Q: The target is hydrogenase maturation factor HypA from Thermanaeromonas toyohensis: MHELSLMQSVINLVEEKAKAYGLVKVTKIKLVVGKMTMAFPEALEMAFSALSRGTVAQSAKLEIEQREVRLRCPNCELEFVPELPYFTCLRCGHVAYQFIQGRELYLEYFEGEGEG

The starting nanobody, numbered sequentially along its chain, is: QVQLVESGGGLVQAGGSLRLSCAASGRTLSTYNMGWFRQAPGKEREFVAAISWIDGDTYYADSVKGRFTISRDNAKNTVYLQMNSLKPEDTAVYYCAADESEILPLPSDNLYDYWGQGTQVTVSS

Co-folded model of the target and the binder:
């Protein structure tokens, strides 16, 4: 499952960095995910619940910011939200390839608590 | 272990351009997420730009969007920051950073493992 693989990568990064910083508990994880990644928040949350069990992130709050697909038309420069699966400009019908947003995939931050 | 060395900093008038380079040794950068950060005197280090190794997507701080471009040349094992339309507010020490995670850690500087020593950029009015 796409979301399982993505969340495993997130958990791996968080565990690696938590160990490096001496954290024993991760309290919050913030992801930014564009809709074109086809990674859906509900499935990411299910993957997190399953994969975080037994890790320092087990009780962390997962916050997901989902970003809408926005394109710019190369012909008339209109910025628009496409009517998927079609990437044609809503004004002039030209095919648009330039993404303004919607392909994001990154860990923005995580927070945790150290051992005293 | 990868070592990073920034170069290309200097003094430039407002409105001018500079290109920073970050040369890597020890390992190839082809599987590293790369970032540029900057720190002005008395301020916290802040994110400038990043490029993901998996998909090549680029990300920019709002303050530099449209003016700065991050790129990489894997053949030269080097990452660049093209800085156009420079402003006095861009004055800072610029750092190159690398991380080999499968997800881009942005904008958190404390999530990057490898850092250069920095190069000074000074923009005069």
């Amino acid at each position: 499952m796409h979301e399982l693989s993505l969340m495993q990568s997130v958990i791996n990064l968080v565990e690696e960095k938590a160990k490096a910083y001496g954290l024993v508990k991760v309290t919050k994880i913030k992801l930014v995910v564009g809709k074109m990644t086809m990674a859906f928040p509900e499935a990411l949350e299910m993957a997190f619940s399953a994969l975080s069990r037994g890790t320092v992130a087990q009780s962390a709050k997962l916050e997901i910011e989902q970003r809408e697909v926005r394109l710019r038309c190369p012909n008339c420069e209109l910025e628009f939200v496409p009517e998927l699966p079609y990437f044609t400009c809503l004004r002039c019908g030209h095919v648009a390839y330039q993404f303004i947003q919607g392909r994001e995939l990154y860990l923005e931050y995580f927070e945790g608590e150290g051992e005293g | 272990q990868v070592q990073l060395v920034e170069s290309g900093g200097g003094l430039v008038q407002a409105g001018g351009s500079l290109r920073l380079s970050c040369a890597a040794s020890g390992r190839t950068l082809s599987t590293y997420n790369m970032g540029w950060f900057r720190q002005a005197p008395g301020k916290e280090r802040e994110f400038v730009a990043a490029i993901s190794w998996i998909d090549g997507d680029t990300y920019y701080a709002d303050s530099v969007k449209g003016r700065f471009t991050i790129s990489r040349d894997n053949a030269k094992n080097t990452v660049y920051l093209q800085m156009n339309s420079l402003k006095p507010e861009d004055t800072a020490v610029y750092y190159c950073a690398a991380d080999e995670s499968e997800i881009l850690p942005l904008p958190s500087d404390n999530l990057y493992d490898y850092w250069g020593q920095g190069t000074q950029v000074t923009v005069s009015s």

A: All structures and outcomes here are unverified predictions from a structural model, not measurements.

Q: The first trial is E102L. The binder's Glu102, in CDR3, hydrogen-bonds to Ser9 on a target helix. Is the change predicted to give HypA a stronger partner than the starting design?

A: No, a weaker one, with no reliable pose. Leucine's side chain cannot hydrogen-bond, so losing the link to Ser9 is a plausible cause.

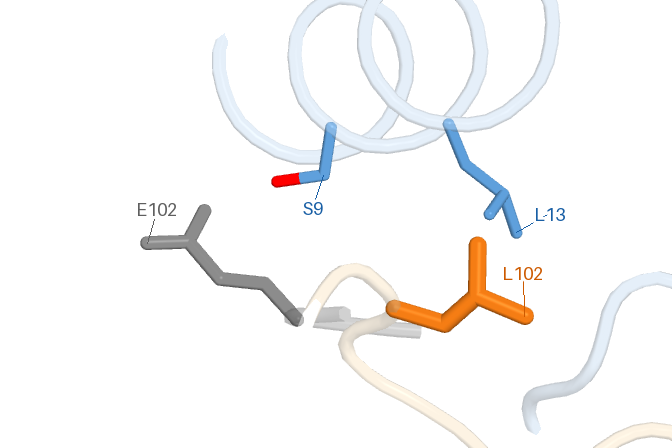
E102L is overlaid on the earlier pose near target Ser9 and Leu13, with the old side chain gray, the new one orange and target residues blue. Only one of the repeated predictions is pictured each time, with dashes for its possible hydrogen bonds; the description keeps to bonds found in a majority of the models.

Q: The binder's Ser101, also in CDR3, rests against target Leu13. Would S101D leave the modelled binding any different?

A: Yes, weaker, and the binder has no dependable placement. Aspartate adds bulk and charge beside a hydrophobic residue, which may be a poor fit.

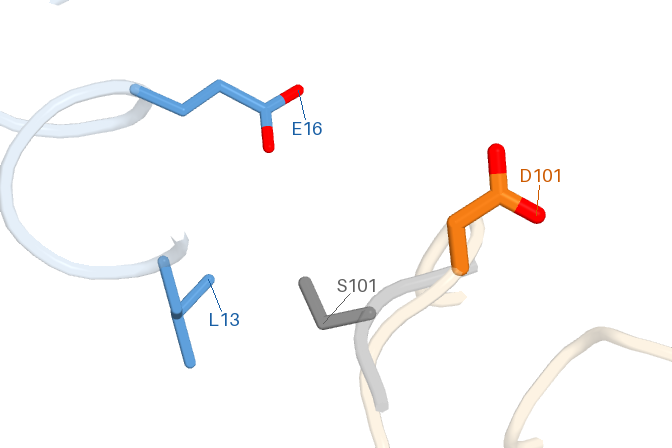
S101D is overlaid on the earlier pose near target Leu13 and Glu16.

Q: In CDR3, Leu111 lies against target Lys17 and Phe110, and its backbone hydrogen-bonds to that lysine. Predicted verdict on L111D?

A: Detrimental, and the pose is uncertain. Aspartate could in principle pair with lysine, but leucine's nonpolar contact with the phenyl ring and the lysine's carbon chain probably matters more.

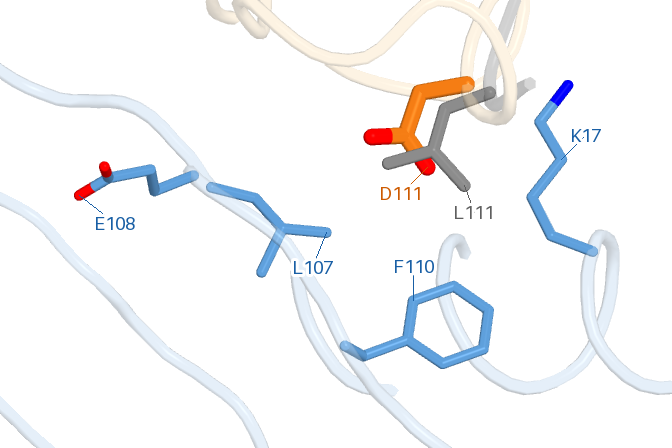
L111D is overlaid on the earlier pose near target Lys17, Leu107, Glu108 and Phe110.

Q: The binder's Asp57, in CDR2, only grazes Arg103 in a target loop. What's the likely effect of D57Q?

A: Likely a gain in binding, so this becomes the current lead. Gln57 settles against Arg103. The aspartate formed no salt bridge despite its opposite charge, and the longer glutamine seems to reach the arginine better.

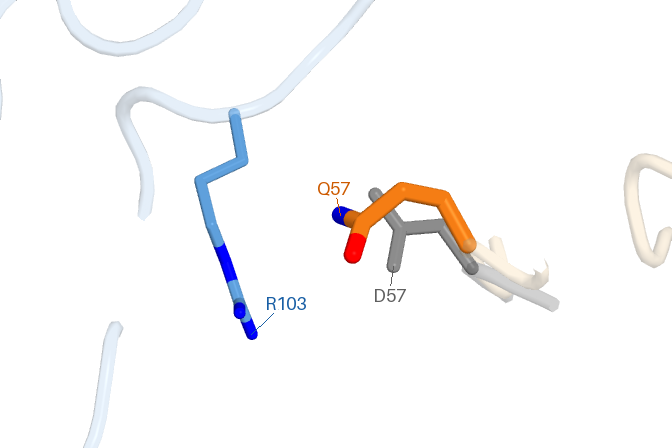
D57Q is shown with target Arg103.

Q: With Gln57 in place, E102L comes up again, replacing the glutamate that bonds to target Ser9. Is the binder expected to attach better than the current lead?

A: No, far less well, again without a trustworthy pose. The result on both backgrounds suggests that this spot favors a polar partner for Ser9.

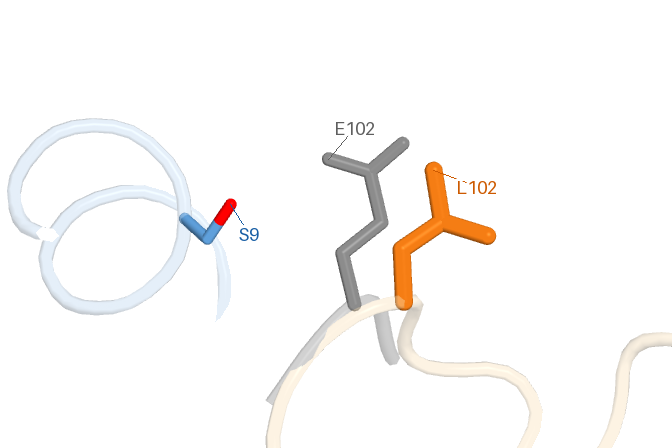
E102L is overlaid on the earlier pose near target Ser9.

Q: The binder's Ser108, in CDR3, hydrogen-bonds to the backbone of Glu108 on a target strand. Does S108H make a stronger predicted partner?

A: No, a weaker one. His108 keeps the bond and adds contact with target Tyr109, so the contacts alone don't explain the loss. The ring may be awkward to fit so near the strand.

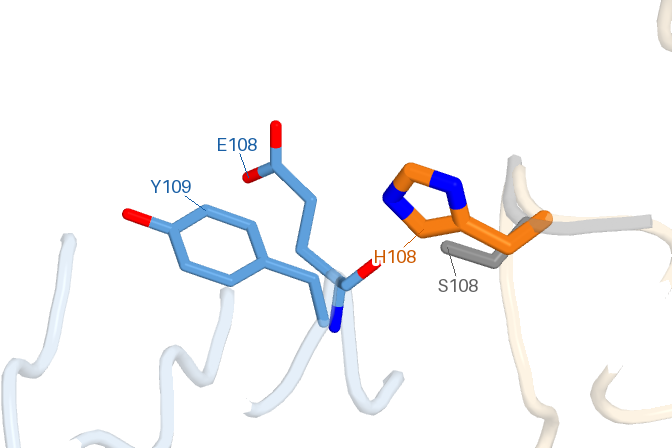
S108H is shown with target Glu108 and Tyr109.

Q: Asn110 in CDR3 touches target Tyr21 and hydrogen-bonds to it through the binder's backbone. Would N110W alter the computed binding?

A: Yes, it is stronger, and D57Q/N110W becomes the current lead. Trp110 retains both interactions with Tyr21 and also reaches the target's Phe110. Its broad ring probably suits this aromatic patch, where helix and strand meet, better than a small amide does.

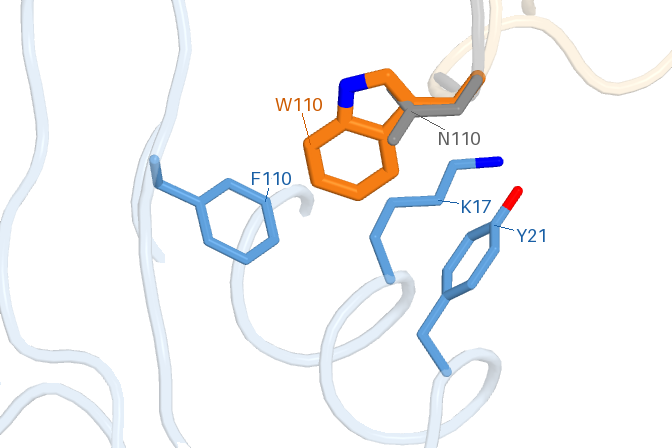
N110W is shown with target Lys17, Tyr21 and Phe110.

Q: The binder's Asp113, in CDR3, forms a salt bridge with target Lys17 but sits near the like-charged Glu16. Predicted verdict on D113Y?

A: Strongly detrimental. Tyr113 hardly meets Lys17, and the salt bridge is gone. That attraction apparently outweighs any relief from removing the repulsion with Glu16.

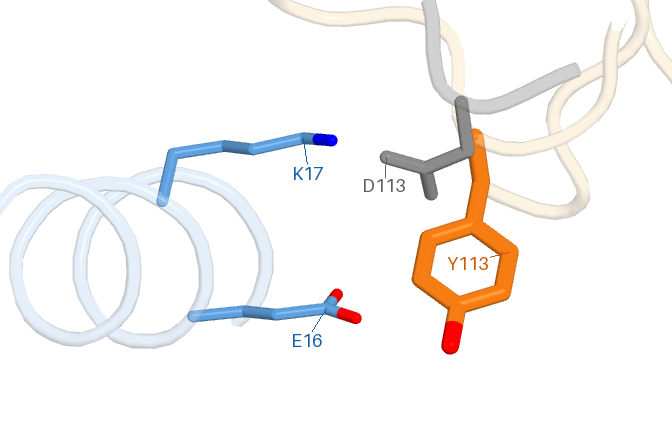
D113Y is shown with target Glu16 and Lys17.

Q: What's the likely effect of S101I, at the binder serine that leans on target Leu13?

A: Likely a large loss in binding, with no clear pose. A hydrophobic side chain might seem a natural match for leucine, but both isoleucine and aspartate do worse than serine, which points to limited room.

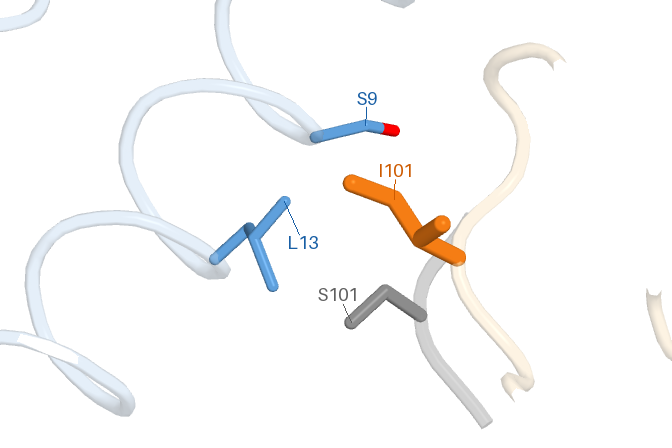
S101I is shown with target Ser9 and Leu13.

Q: In the current lead, CDR3's Ile103 nestles among target Ser9, Val10 and Leu13 on the helix and Tyr106 on the strand. After I103L, is the binder predicted to attach better?

A: No, much less well, and its placement is unresolved. Leucine is the same size but branches farther from the backbone, so this niche appears to select for shape as well as hydrophobicity.

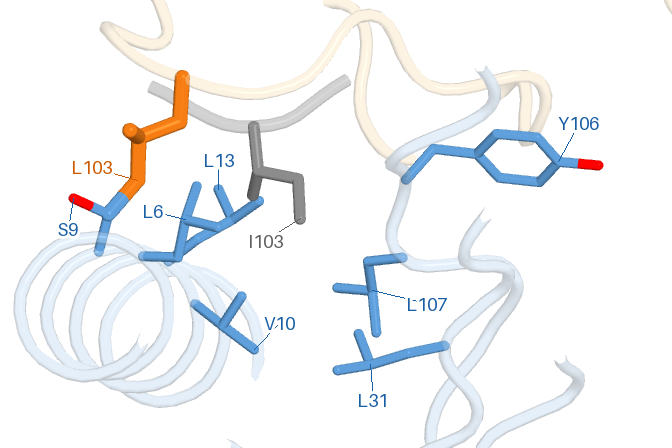
I103L is shown with target Leu6, Ser9, Val10, Leu13, Leu31, Tyr106 and Leu107.

Q: The binder's Leu104, in CDR3, sits against target Tyr106 and makes a backbone-to-backbone hydrogen bond with target Leu107. Is L104F expected to give a stronger partner?

A: No, a far weaker one. Phe104 still touches Tyr106, but the backbone bond disappears, as does binder Ile103's contact with Tyr106. A new hydrogen bond from binder Gln57 to target Arg103 doesn't compensate. The ring probably pushes CDR3 out of alignment with the strand.

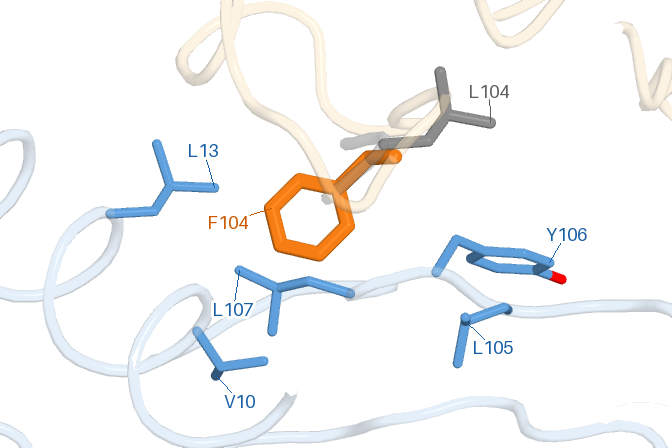
L104F is shown with target Val10, Leu13, Leu105, Tyr106 and Leu107.

Q: Pro105 in CDR3 only brushes target Leu107. Would P105Y make any difference to predicted binding?

A: Yes, it is much weaker. Tyr105 lies against target Tyr106, and its neighbors rearrange. Binder Leu104 gains contact with target Leu105 but loses its backbone bond to Leu107. Binder Leu106 moves from target Tyr106 to Leu13, binder Pro107 meets Tyr106, and binder Ile103 leaves Leu13. Proline's rigidity likely holds the loop in shape, even though it contributes little contact itself.

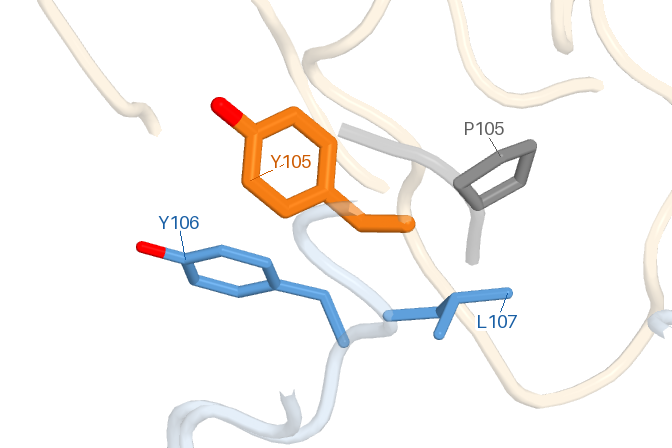
P105Y is shown with target Tyr106 and Leu107.

Q: Predicted verdict on S108F, at the binder serine that bonds to the backbone of target Glu108?

A: Heavily detrimental, and no convincing pose emerges. Phenylalanine has no group to replace the hydroxyl and, like histidine, may be too bulky here.

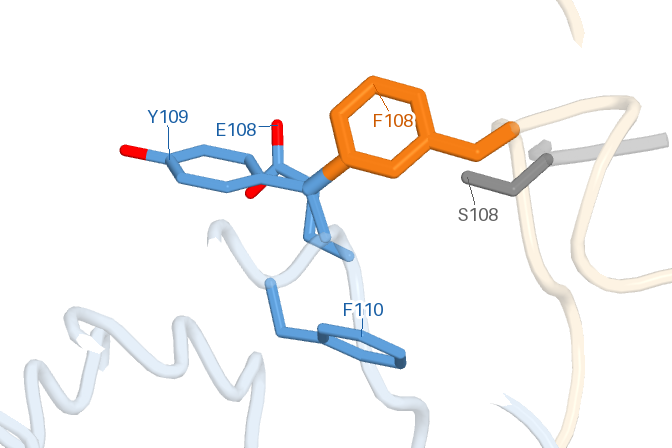
S108F is shown with target Glu108, Tyr109 and Phe110.

Q: What's the likely effect of S108L, replacing that same hydrogen-bonding serine?

A: Likely a large loss. The binder's Leu108 touches target Tyr109 but makes no bond to Glu108. Histidine keeps that bond and has a milder penalty, though against an earlier lead, so both small size and hydrogen bonding seem to count.

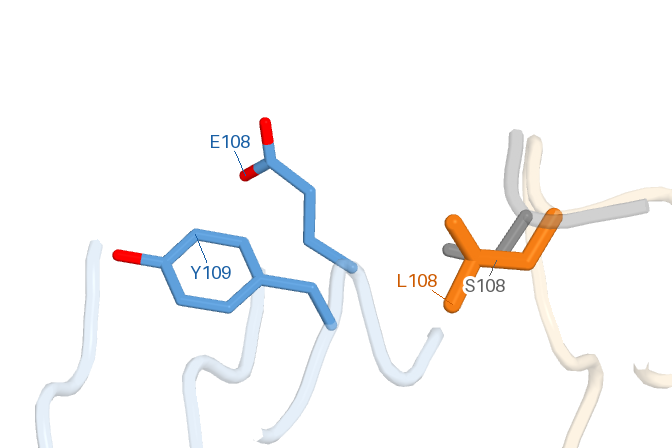
S108L is shown with target Glu108 and Tyr109.

Q: I103Y replaces the binder isoleucine tucked between the target's helix and Tyr106. Does the modelled binder attach better?

A: No, far less well, and the pose is in doubt. If this niche is too particular for leucine, a large ring with a polar tip is unlikely to fit either.

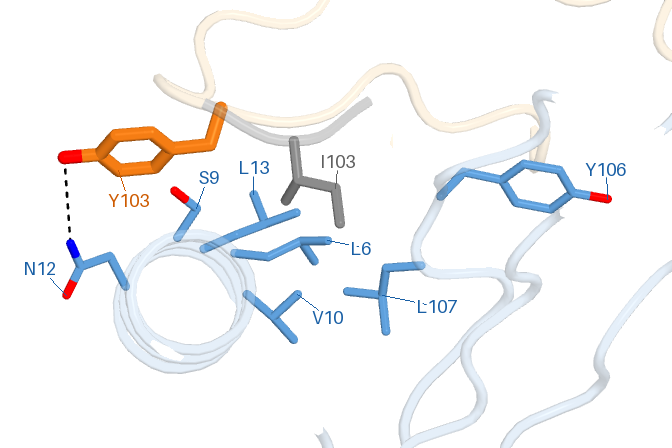
I103Y is shown with target Leu6, Ser9, Val10, Asn12, Leu13, Tyr106 and Leu107.

Q: The binder's Leu106, in CDR3, contacts target Tyr106 and pairs its backbone with that of target Leu107. Does L106R yield a stronger predicted partner?

A: No, a much weaker one, with no settled placement. A long, charged side chain probably suits this snug contact poorly and may disturb the backbone pairing.

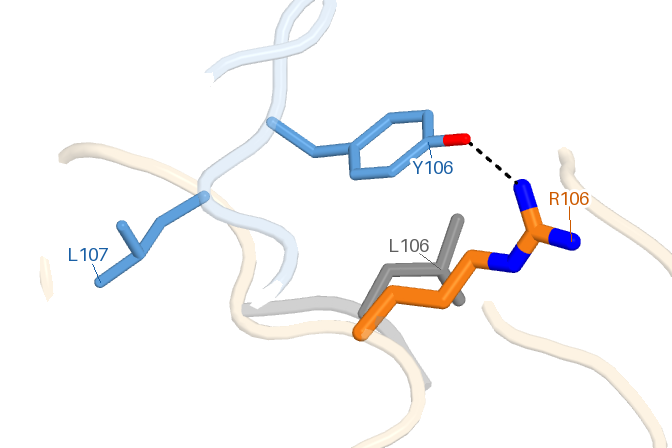
L106R is shown with target Tyr106 and Leu107.

Q: Would L106I, at the same leucine beside target Tyr106 and Leu107, change the computed binding?

A: Yes, it is stronger, and the change joins the current lead. Ile106 keeps the same packing and backbone bond, so the contacts don't explain the gain. Isoleucine stays nonpolar and tends to favor an extended backbone, which may steady the pairing with the strand.

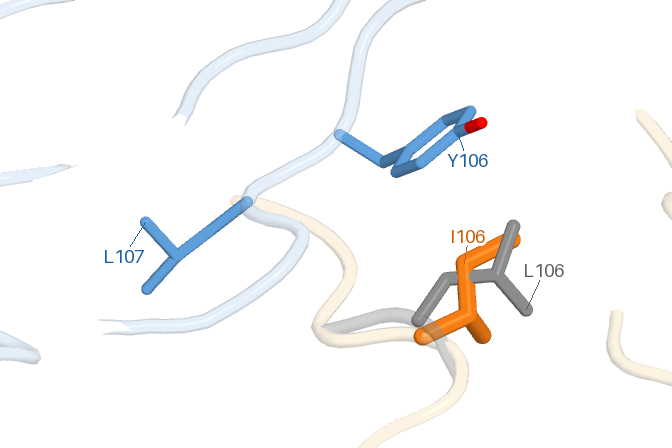
L106I is shown with target Tyr106 and Leu107.

Q: Predicted verdict on S101L, at the binder serine next to target Leu13?

A: Strongly detrimental, without a credible pose. Aspartate, isoleucine and leucine differ in chemistry but are all larger than serine, so crowding is the simplest reading, though losing the hydroxyl could also matter.

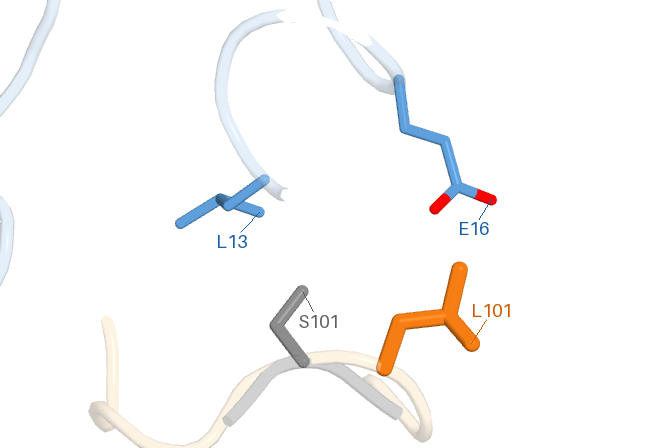
S101L is shown with target Leu13 and Glu16.

Q: Which design is best overall?

A: The one carrying D57Q/L106I/N110W. It is predicted to bind far better than the start, with moderate confidence in the interface. Its sequence is: QVQLVESGGGLVQAGGSLRLSCAASGRTLSTYNMGWFRQAPGKEREFVAAISWIDGQTYYADSVKGRFTISRDNAKNTVYLQMNSLKPEDTAVYYCAADESEILPIPSDWLYDYWGQGTQVTVSS

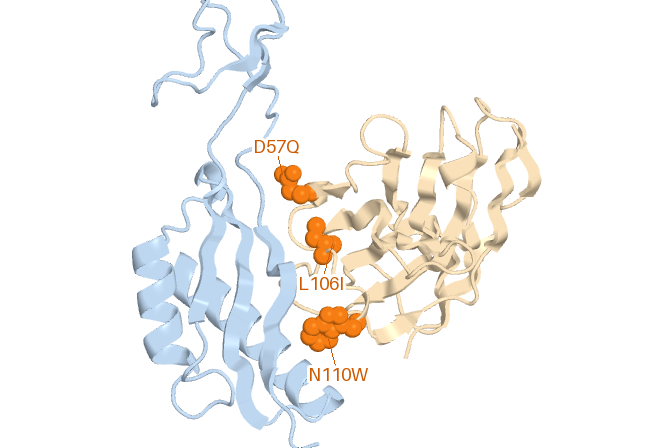
The final complex shows the target in pale blue and the binder in pale orange, with side chains that differ from the start as orange spheres.

Q: What does this target want from a binder?

A: The predictions favor a CDR3 that runs along the target's strand while touching the neighboring helix. Binder Leu104 and Ile106 pair their backbones with target Leu107 and set aliphatic side chains against Tyr106, with Pro105 probably shaping the loop. Binder Ile103 spans helix and strand, and neither leucine nor tyrosine can stand in for it.

The favored polar anchors are binder Glu102 for target Ser9, a small Ser108 for the backbone of target Glu108, and Asp113 for target Lys17. Binder position 101 does best as serine.

Larger side chains are favored at two outer positions: binder Trp110 against target Tyr21 and Phe110, and Gln57 against target Arg103. Binder Leu111 supplies nonpolar contact with target Lys17 and Phe110. CDR2's Tyr59, never varied, touches target Glu104 and Tyr106 and bonds to the backbone of Leu105.

The predictions disfavor extra bulk at binder positions 101, 103, 104, 105 and 108, charge at 106 or 111, and trading a polar anchor for a hydrophobic side chain. New contacts tend not to pay when they cost an existing hydrogen bond.